# Side-chain swaps in a minibinder against a PqqD family protein

The binder covered a surface built mostly from strands on its target, a bacterial PqqD family protein. Valine, leucine and aromatic side chains there offered nonpolar contact, while an arginine, glutamates and exposed backbone offered polar partners. The binder, a miniprotein of 82 residues, met this surface with its second and third helices.

Target sequence: MFAWEGTPSRKQGVWLRQVGDENAVYDPTHEAVHLLNDTALAIWDLCDGGTRPDEMVGAICQLTGLPIDVVSEDVERILTEFDSAHLVVWPVASG

Starting binder sequence: MSSKEMAERLENFLANDSDGTASMIELEDTVLAGVINLQKRGKTPLAKPPLRKLGEAETKGEVRAVIEELIEILKKQAKLEN

Structure prediction before any mutation:
Amino acid sequence: MFAWEGTPSRKQGVWLRQVGDENAVYDPTHEAVHLLNDTALAIWDLCDGGTRPDEMVGAICQLTGLPIDVVSEDVERILTEFDSAHLVVWPVASG
Amino acid sequence: MSSKEMAERLENFLANDSDGTASMIELEDTVLAGVINLQKRGKTPLAKPPLRKLGEAETKGEVRAVIEELIEILKKQAKLEN
């Protein structure tokens, strides 16, 4: 399980670019480009080090009108994908 | 977009930037367009050397060289596709 109580931040040294109609995160360290759909882009924007995943769910529900269970599942899946791809950092547990 | 069409798009970009006035961002995004084309065509491993070189590039000339490498990769793929 990843930390739902933390506030993930976008890793330094990766860049969000709009290339034509695509939203892409370029990660030079891993020699990778990750395409983000609209939901993933919204979650990416909210990975600012100050937004908890439950707050992300609320914000996305408000913006999209989608049901909370659908958005909650998407947030969990997409944050897991970001974490597995080394695109986000989670706060160090210090109190 | 086919590999041939993307190679031509990149060649046209370089021809239109013969005076070197494209921004670093425009050059980098041009590399990424070629990479995205390779990935969507199922050729993701071929994009890794250009992406490594892009990450190491510090000058516009170095990024232009990556675009040239991508053109050659795409031309080779186009030959295989007829």
């Amino acid at each position: 399980m990843f930390a739902w109580e933390g506030t993930p931040s976008r890793k330094q040294g990766v860049w969000l670019r709009q290339v034509g109609d695509e939203n892409a995160v370029y990660d030079p360290t891993h020699e990778a480009v990750h395409l983000l759909n609209d939901t993933a882009l919204a979650i990416w924007d909210l990975c600012d080090g100050g937004t908890r995943p439950d707050e992300m769910v609320g914000a996305i529900c408000q913006l999209t009108g989608l049901p909370i269970d659908v958005v909650s599942e998407d947030v969990e899946r997409i944050l897991t994908e970001f974490d597995s791809a080394h695109l986000v950092v989670w706060p160090v547990a210090s109190g | 977009m086919s590999s041939k069409e993307m190679a031509e798009r990149l060649e046209n970009f370089l021809a239109n930037d013969s005076d070197g006035t494209a921004s670093m961002i425009e050059l980098e995004d041009t590399v990424l367009a070629g990479v995205i084309n390779l990935q969507k065509r199922g050729k993701t491993p071929l994009a890794k050397p250009p992406l490594r070189k892009l990450g190491e590039a510090e000058t516009k000339g170095e990024v232009r060289a990556v675009i040239e490498e991508l053109i050659e990769i795409l031309k080779k793929q186009a030959k295989l596709e007829n």

Every structure and binding outcome here was computed, and none was measured. Each variant was made from the working design, meaning the best design up to that point, and compared with it.

## L32W and K48N

Binder Leu32, on helix 2, lay against target Arg17, Val19 and Tyr26. Binder Lys48, on helix 3, hydrogen-bonded to the backbone of target Glu31. With L32W and K48N, predicted binding deteriorated sharply relative to the starting design.

The variant could not be placed reliably on the target. Tryptophan may have been too bulky, or asparagine too short to reach the backbone.

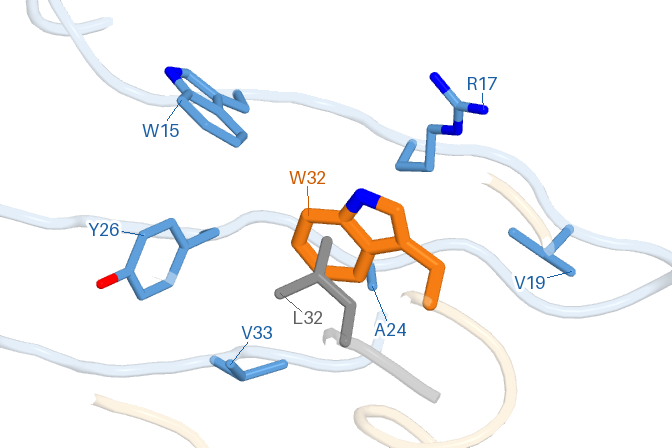
Binder swap L32W, with the old side chain gray, the new one orange, and target Trp15, Arg17, Val19, Ala24, Tyr26 and Val33 blue. Dashes in these pictures mark polar contacts in a single prediction; only those that persist from model to model count as bonds in the text.

## D29E and L32W

Here L32W was paired with D29E, which lengthened binder Asp29, a helix 2 residue salt-bridged to target Arg17. The pair was a large loss for predicted binding.

No dependable complex emerged. Glutamate kept the charge, so suspicion fell on the tryptophan shared with the previous variant, although L32W was not tested alone.

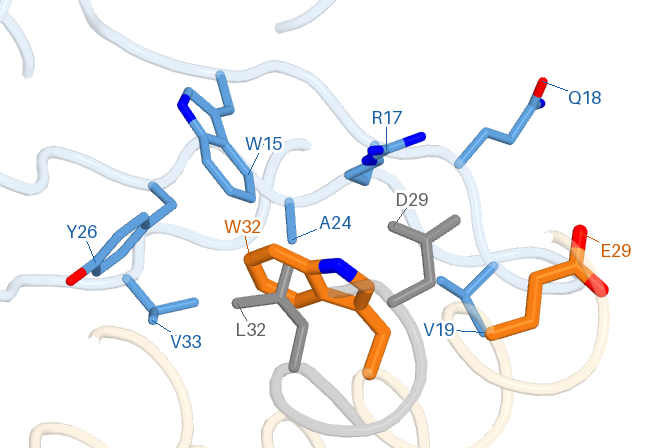
Binder swaps D29E and L32W near target Trp15, Arg17, Val19 and Tyr26.

## K48Y and G55F

These swaps put aromatic rings on helix 3, where binder Lys48 bonded to the backbone of target Glu31 and binder Gly55 made a backbone hydrogen bond to target Tyr26. The computed consequence was much worse binding.

The binding geometry became uncertain. Glycine lets a helix approach closely, and phenylalanine may have blocked that approach, but replacing the lysine could also have mattered.

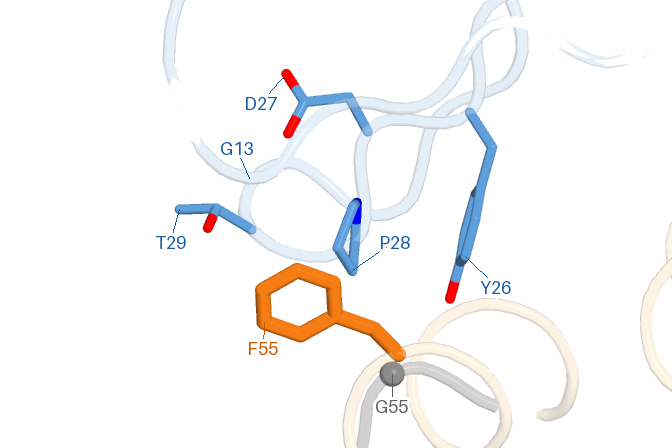
Binder swap G55F, with the variant laid onto the earlier design's pose, near target Tyr26, Asp27 and Pro28.

## L51F

Binder Leu51, on helix 3, nestled among target Tyr26, Glu31, Ala32 and Val33. For the L51F variant, binding was predicted to deteriorate greatly.

No trustworthy bound arrangement was found. Both residues are hydrophobic, so shape was the likely problem: a broad, rigid ring may not fit where a branched leucine did.

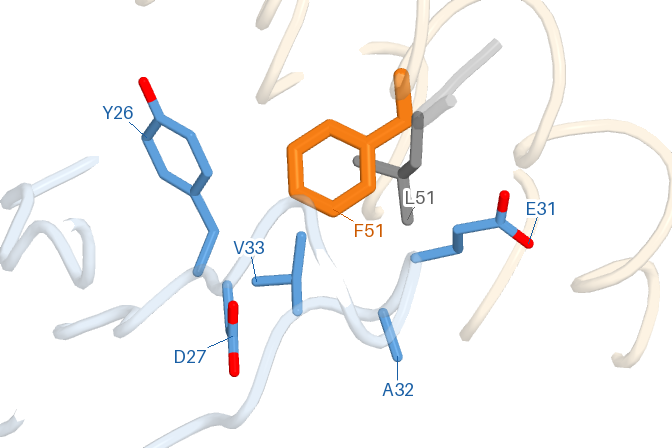
Binder swap L51F among target Tyr26, Glu31, Ala32 and Val33.

## V35E and L54H

Binder Val35, on helix 2, touched target Val33, and binder Leu54, on helix 3, rested against target Tyr26. V35E with L54H left the modelled hold on the target far looser than the working design's.

The variant had no well-defined position. Both swaps made nonpolar contacts more polar, and burying a glutamate against valine would be especially costly, though their effects could not be separated.

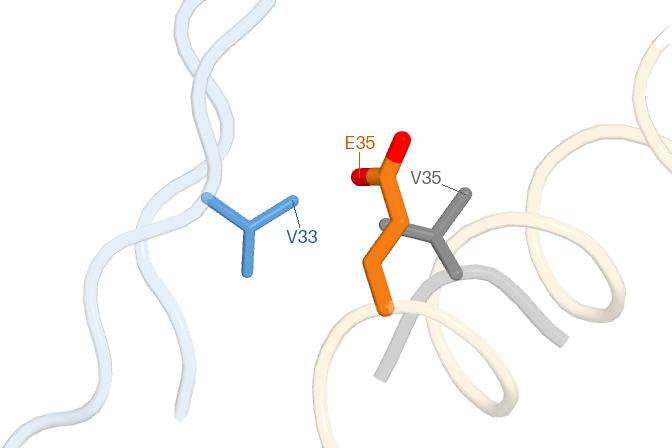
Binder swap V35E beside target Val33.

## L32A and V35E

L32A trimmed the binder leucine that covered target Arg17, Val19 and Tyr26, while V35E again put a charge opposite target Val33. Relative to the working design, predicted binding fell steeply.

The model gave no reliable contacts to inspect. A cavity left by alanine, a buried carboxylate, or both could have undermined the nonpolar face of helix 2.

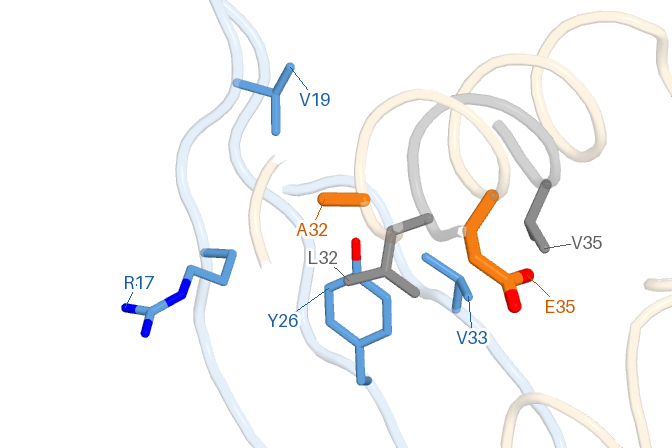
Binder swaps L32A and V35E with target Arg17, Val19, Tyr26 and Val33.

## L32M

This swap changed only binder Leu32, the neighbour of target Arg17, Val19 and Tyr26. L32M was a loss for predicted binding, and the starting sequence remained the working design.

Methionine still met target Val19 and Tyr26, but exchanged Arg17 for Val33. Its flexible, unbranched chain probably filled the site less snugly than leucine, despite similar size and hydrophobicity.

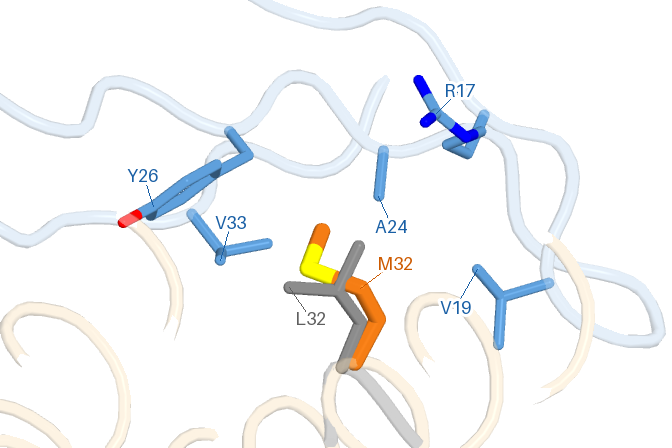
Binder swap L32M among target Arg17, Val19, Tyr26 and Val33.

## I25R and D29N

On helix 2, binder Ile25 only grazed target Arg17, while binder Asp29 formed a salt bridge with it. The predicted effect of I25R with D29N was improved binding, and both swaps entered the working design.

Binder Arg25 lay along target Arg17 despite their like charges, and binder Asn29 both touched and hydrogen-bonded to that arginine. Binder Glu28 and Leu54 also gained contact with target Trp15. Better packing may have outweighed the lost salt bridge, but neither swap could be credited alone.

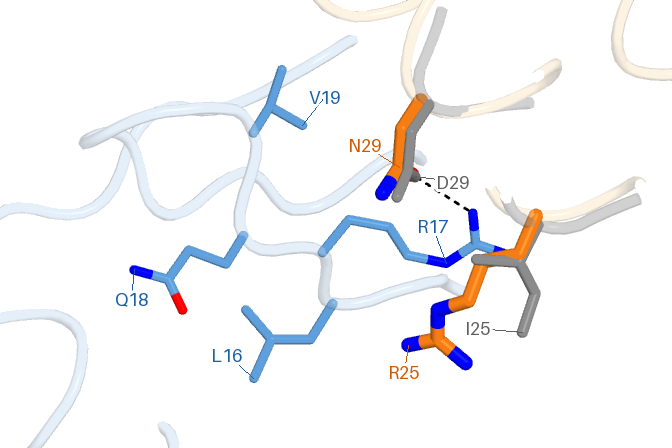
Binder swaps I25R and D29N near target Leu16, Arg17, Gln18 and Val19.

## N29L and I36F

Binder Asn29 now hydrogen-bonded to target Arg17, and binder Ile36, further along helix 2, sat against target Val19 and Leu35. For the variant with N29L and I36F, binding was expected to weaken greatly.

No credible placement resulted. Leucine could not keep the side-chain hydrogen bond, and phenylalanine may have crowded its site, so either could have been responsible.

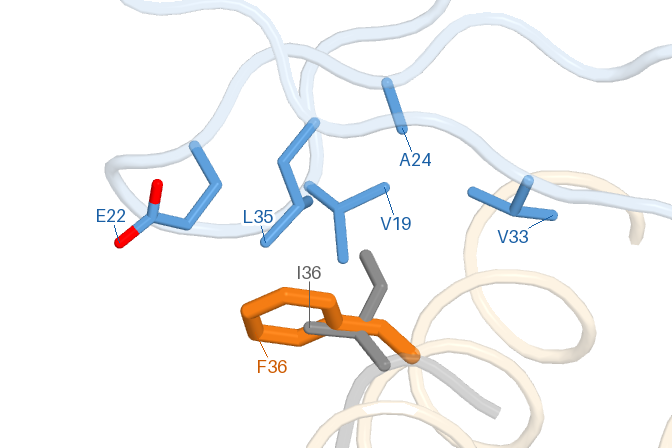
Binder swap I36F near target Val19, Glu22, Val33 and Leu35.

## E28D and R52F

Binder Glu28, on helix 2, touched target Trp15 and formed a salt bridge with target Arg17. Binder Arg52, on helix 3, leaned on target Glu31. E28D with R52F left the predicted grip much weaker.

Binder Asp28 kept the tryptophan contact but lost the bridge, and binder Phe52 still met target Glu31. Binder Lys48 gained packing against that glutamate but lost a hydrogen bond to the backbone of target His30. The shorter acid and the removal of a positive charge beside the glutamate may both have hurt.

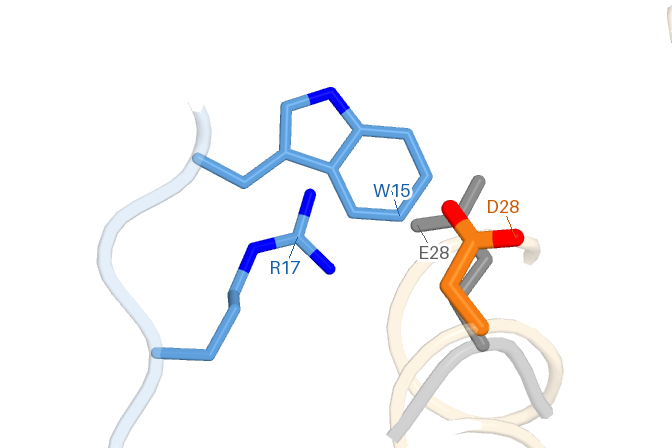
Binder swap E28D beside target Trp15 and Arg17.

## I36F

This variant changed only binder Ile36, which contacted target Val19 and Leu35. With I36F, computed binding deteriorated severely against the working design.

The bound arrangement was again unresolved. I36F was thus damaging without N29L, probably because the ring was too large for a space that suited isoleucine. The effect of N29L itself remained unknown.

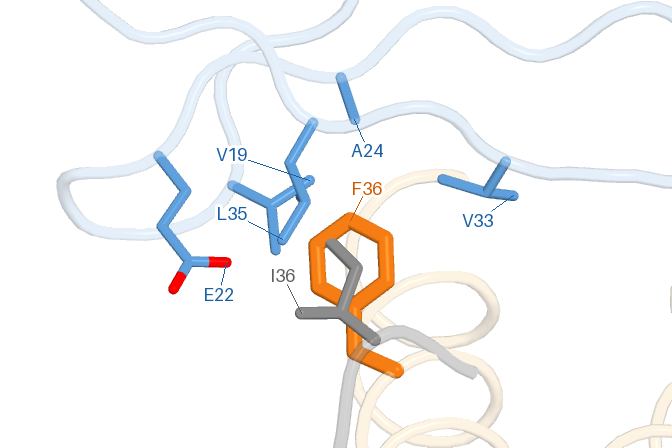
Binder swap I36F with target Val19, Ala24, Val33 and Leu35.

## E28D

Binder Glu28, which reached target Trp15 and Arg17, was shortened by one methylene with no accompanying swap. E28D was a loss for modelled binding.

Aspartate made no consistent contact with the target. Binder Arg25 also lost its packing against target Arg17, binder Asn29 its hydrogen bond to that arginine, and binder Lys48 its bond to the target His30 backbone. Charge without reach was apparently insufficient. The larger drop when R52F was included suggested that it had added a cost of its own.

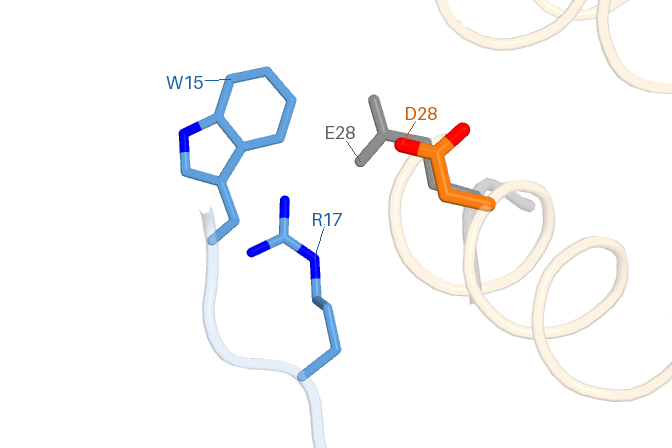
Binder swap E28D with target Trp15 and Arg17.

## L51F with Arg25 and Asn29 in place

In the working design, binder Leu51 contacted target Tyr26, Glu31, Ala32 and Val33, and made a backbone hydrogen bond to the tyrosine. The consequence of L51F in this setting was far worse predicted binding.

As before, the binder could not be positioned with any certainty. The same result in both backgrounds suggested a local limit on space that the helix 2 swaps did not relieve.

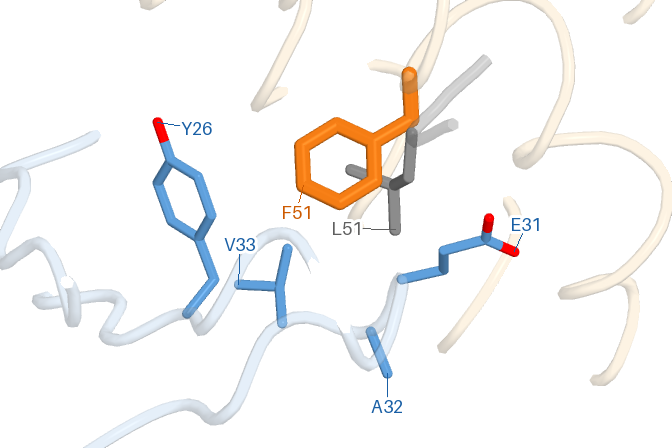
Binder swap L51F beside target Tyr26, Glu31, Ala32 and Val33.

## L54I

Binder Leu54 spanned the rings of target Trp15 and Tyr26. For the L54I variant, binding was predicted to decline.

Isoleucine kept only the tyrosine, and binder Glu28 also lost touch with target Trp15. New contacts from binder Ile36 to target Val33 and from binder Lys48 to target Glu31 did not compensate. Moving the side chain's branch nearer the backbone probably reduced its reach toward the tryptophan.

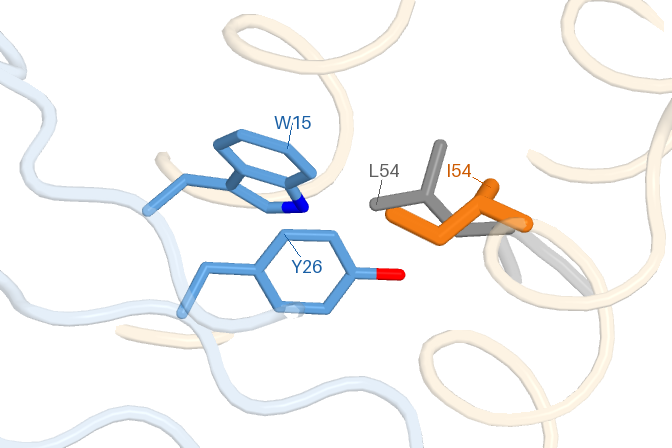
Binder swap L54I with target Trp15 and Tyr26.

## E28K

This swap reversed the charge of binder Glu28, which lay against target Trp15 and paired with target Arg17. E28K left the computed hold far looser.

Lysine still touched the tryptophan, but the salt bridge was gone. Another positive charge near target Arg17 and binder Arg25 probably turned attraction into repulsion.

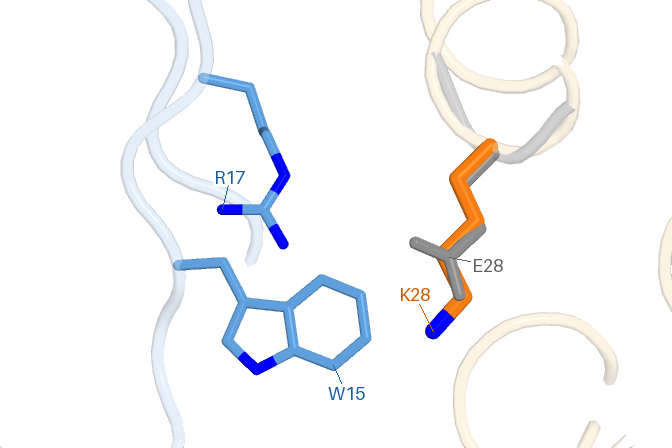
Binder swap E28K beside target Trp15 and Arg17.

## E28Y

An aromatic ring replaced binder Glu28 at its contact with target Trp15 and Arg17. Relative to the working design, E28Y sharply reduced predicted binding.

The new tyrosine met target Tyr26 instead. Binder Asn29 lost its hydrogen bond to target Arg17, and binder Leu54 lost contact with target Trp15. The bulky ring seemed to disturb its neighbours while offering the arginine no partner.

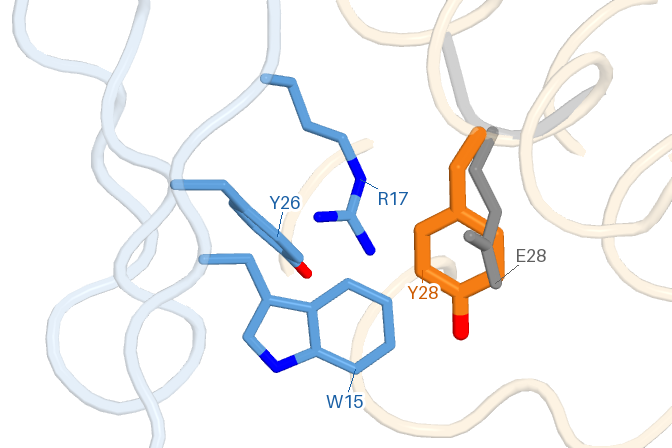
Binder swap E28Y among target Trp15, Arg17 and Tyr26.

## E28Q

Binder Glu28, in contact with target Trp15 and salt-bridged to target Arg17, became a neutral amide of the same length. E28Q was a gain for predicted binding and joined the working design.

Glutamine lay against both target residues and hydrogen-bonded to the arginine. Taken with the aspartate, lysine and tyrosine results, this suggested that a slim hydrogen-bond acceptor of suitable length mattered more than negative charge. An amide may also be less costly to shield from water.

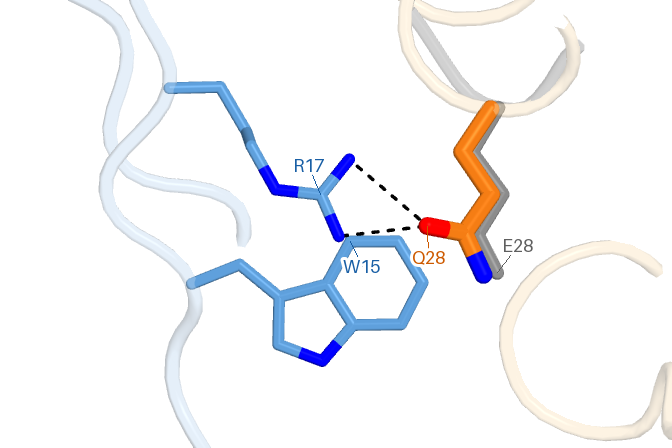
Binder swap E28Q beside target Trp15 and Arg17.

## N29A

Binder Asn29 hydrogen-bonded to target Arg17 and rested against both it and target Val19. The modelled consequence of N29A was much weaker binding, so asparagine stayed.

Alanine only brushed target Gln18 and Val19. Binder Gln28 lost its packing against target Arg17, although binder Leu32 gained contact with target Trp15. The asparagine probably both bound the arginine and helped position it for neighbouring residues.

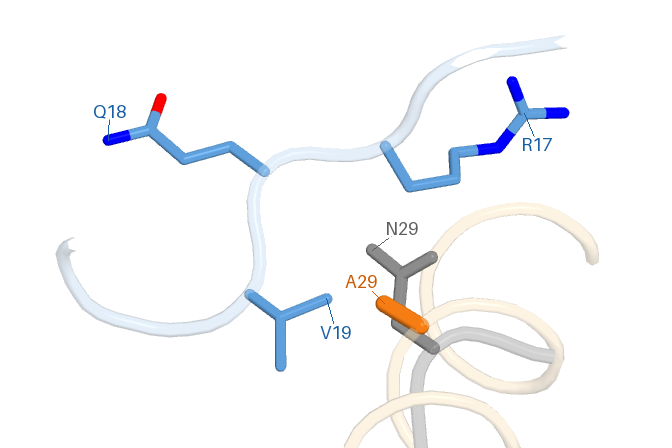
Binder swap N29A near target Arg17, Gln18 and Val19.

## The design with I25R, E28Q and D29N

The best design overall carried I25R, E28Q and D29N. It was predicted to bind far better than the starting design, and its interface was modelled with confidence.

Final binder sequence: MSSKEMAERLENFLANDSDGTASMRELQNTVLAGVINLQKRGKTPLAKPPLRKLGEAETKGEVRAVIEELIEILKKQAKLEN

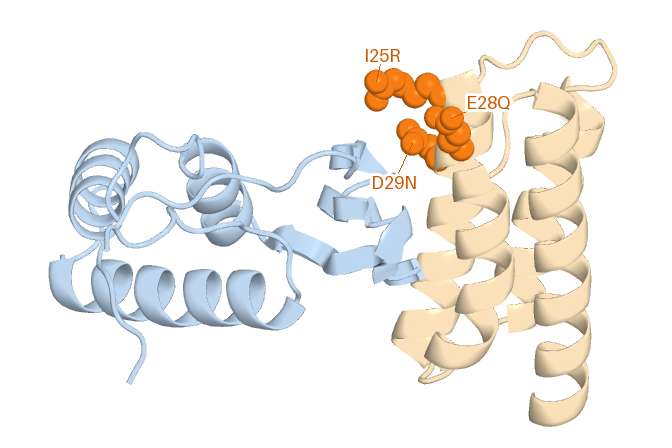
The whole final complex, with the target pale blue, the binder pale orange, and the side chains from I25R, E28Q and D29N as orange spheres.

## What the predictions favored against this target

The predictions favored a closely fitted aliphatic core. Binder Leu32 and Leu51 covered the region around target Val19, Tyr26 and Val33, binder Ile36 met target Val19 and Leu35, and binder Leu54 reached target Trp15 and Tyr26. Even the conservative L32M and L54I weakened predicted binding. Binder Val35 and Gly55 also appeared worth keeping, although they were changed only in pairs.

Around target Arg17, the preferred arrangement was a pair of hydrogen-bonding amides, binder Gln28 and Asn29, accompanied by binder Arg25, whose own contribution was not isolated. Elsewhere, binder Gln39 and Lys48 bonded to the target backbone, binder Lys40 paired with target Glu22, and binder Arg52 lay against target Glu31, though none of these was tested singly.

The predictions argued against phenylalanine at binder positions 36 and 51, a shortened, positive or aromatic side chain at 28, and alanine at 29. Paired swaps also cast doubt on tryptophan or alanine at binder position 32, a charge at 35 and bulk at 55. Overall, they favored preserving the shape of the nonpolar core and giving the target's arginine polar partners long enough to reach it.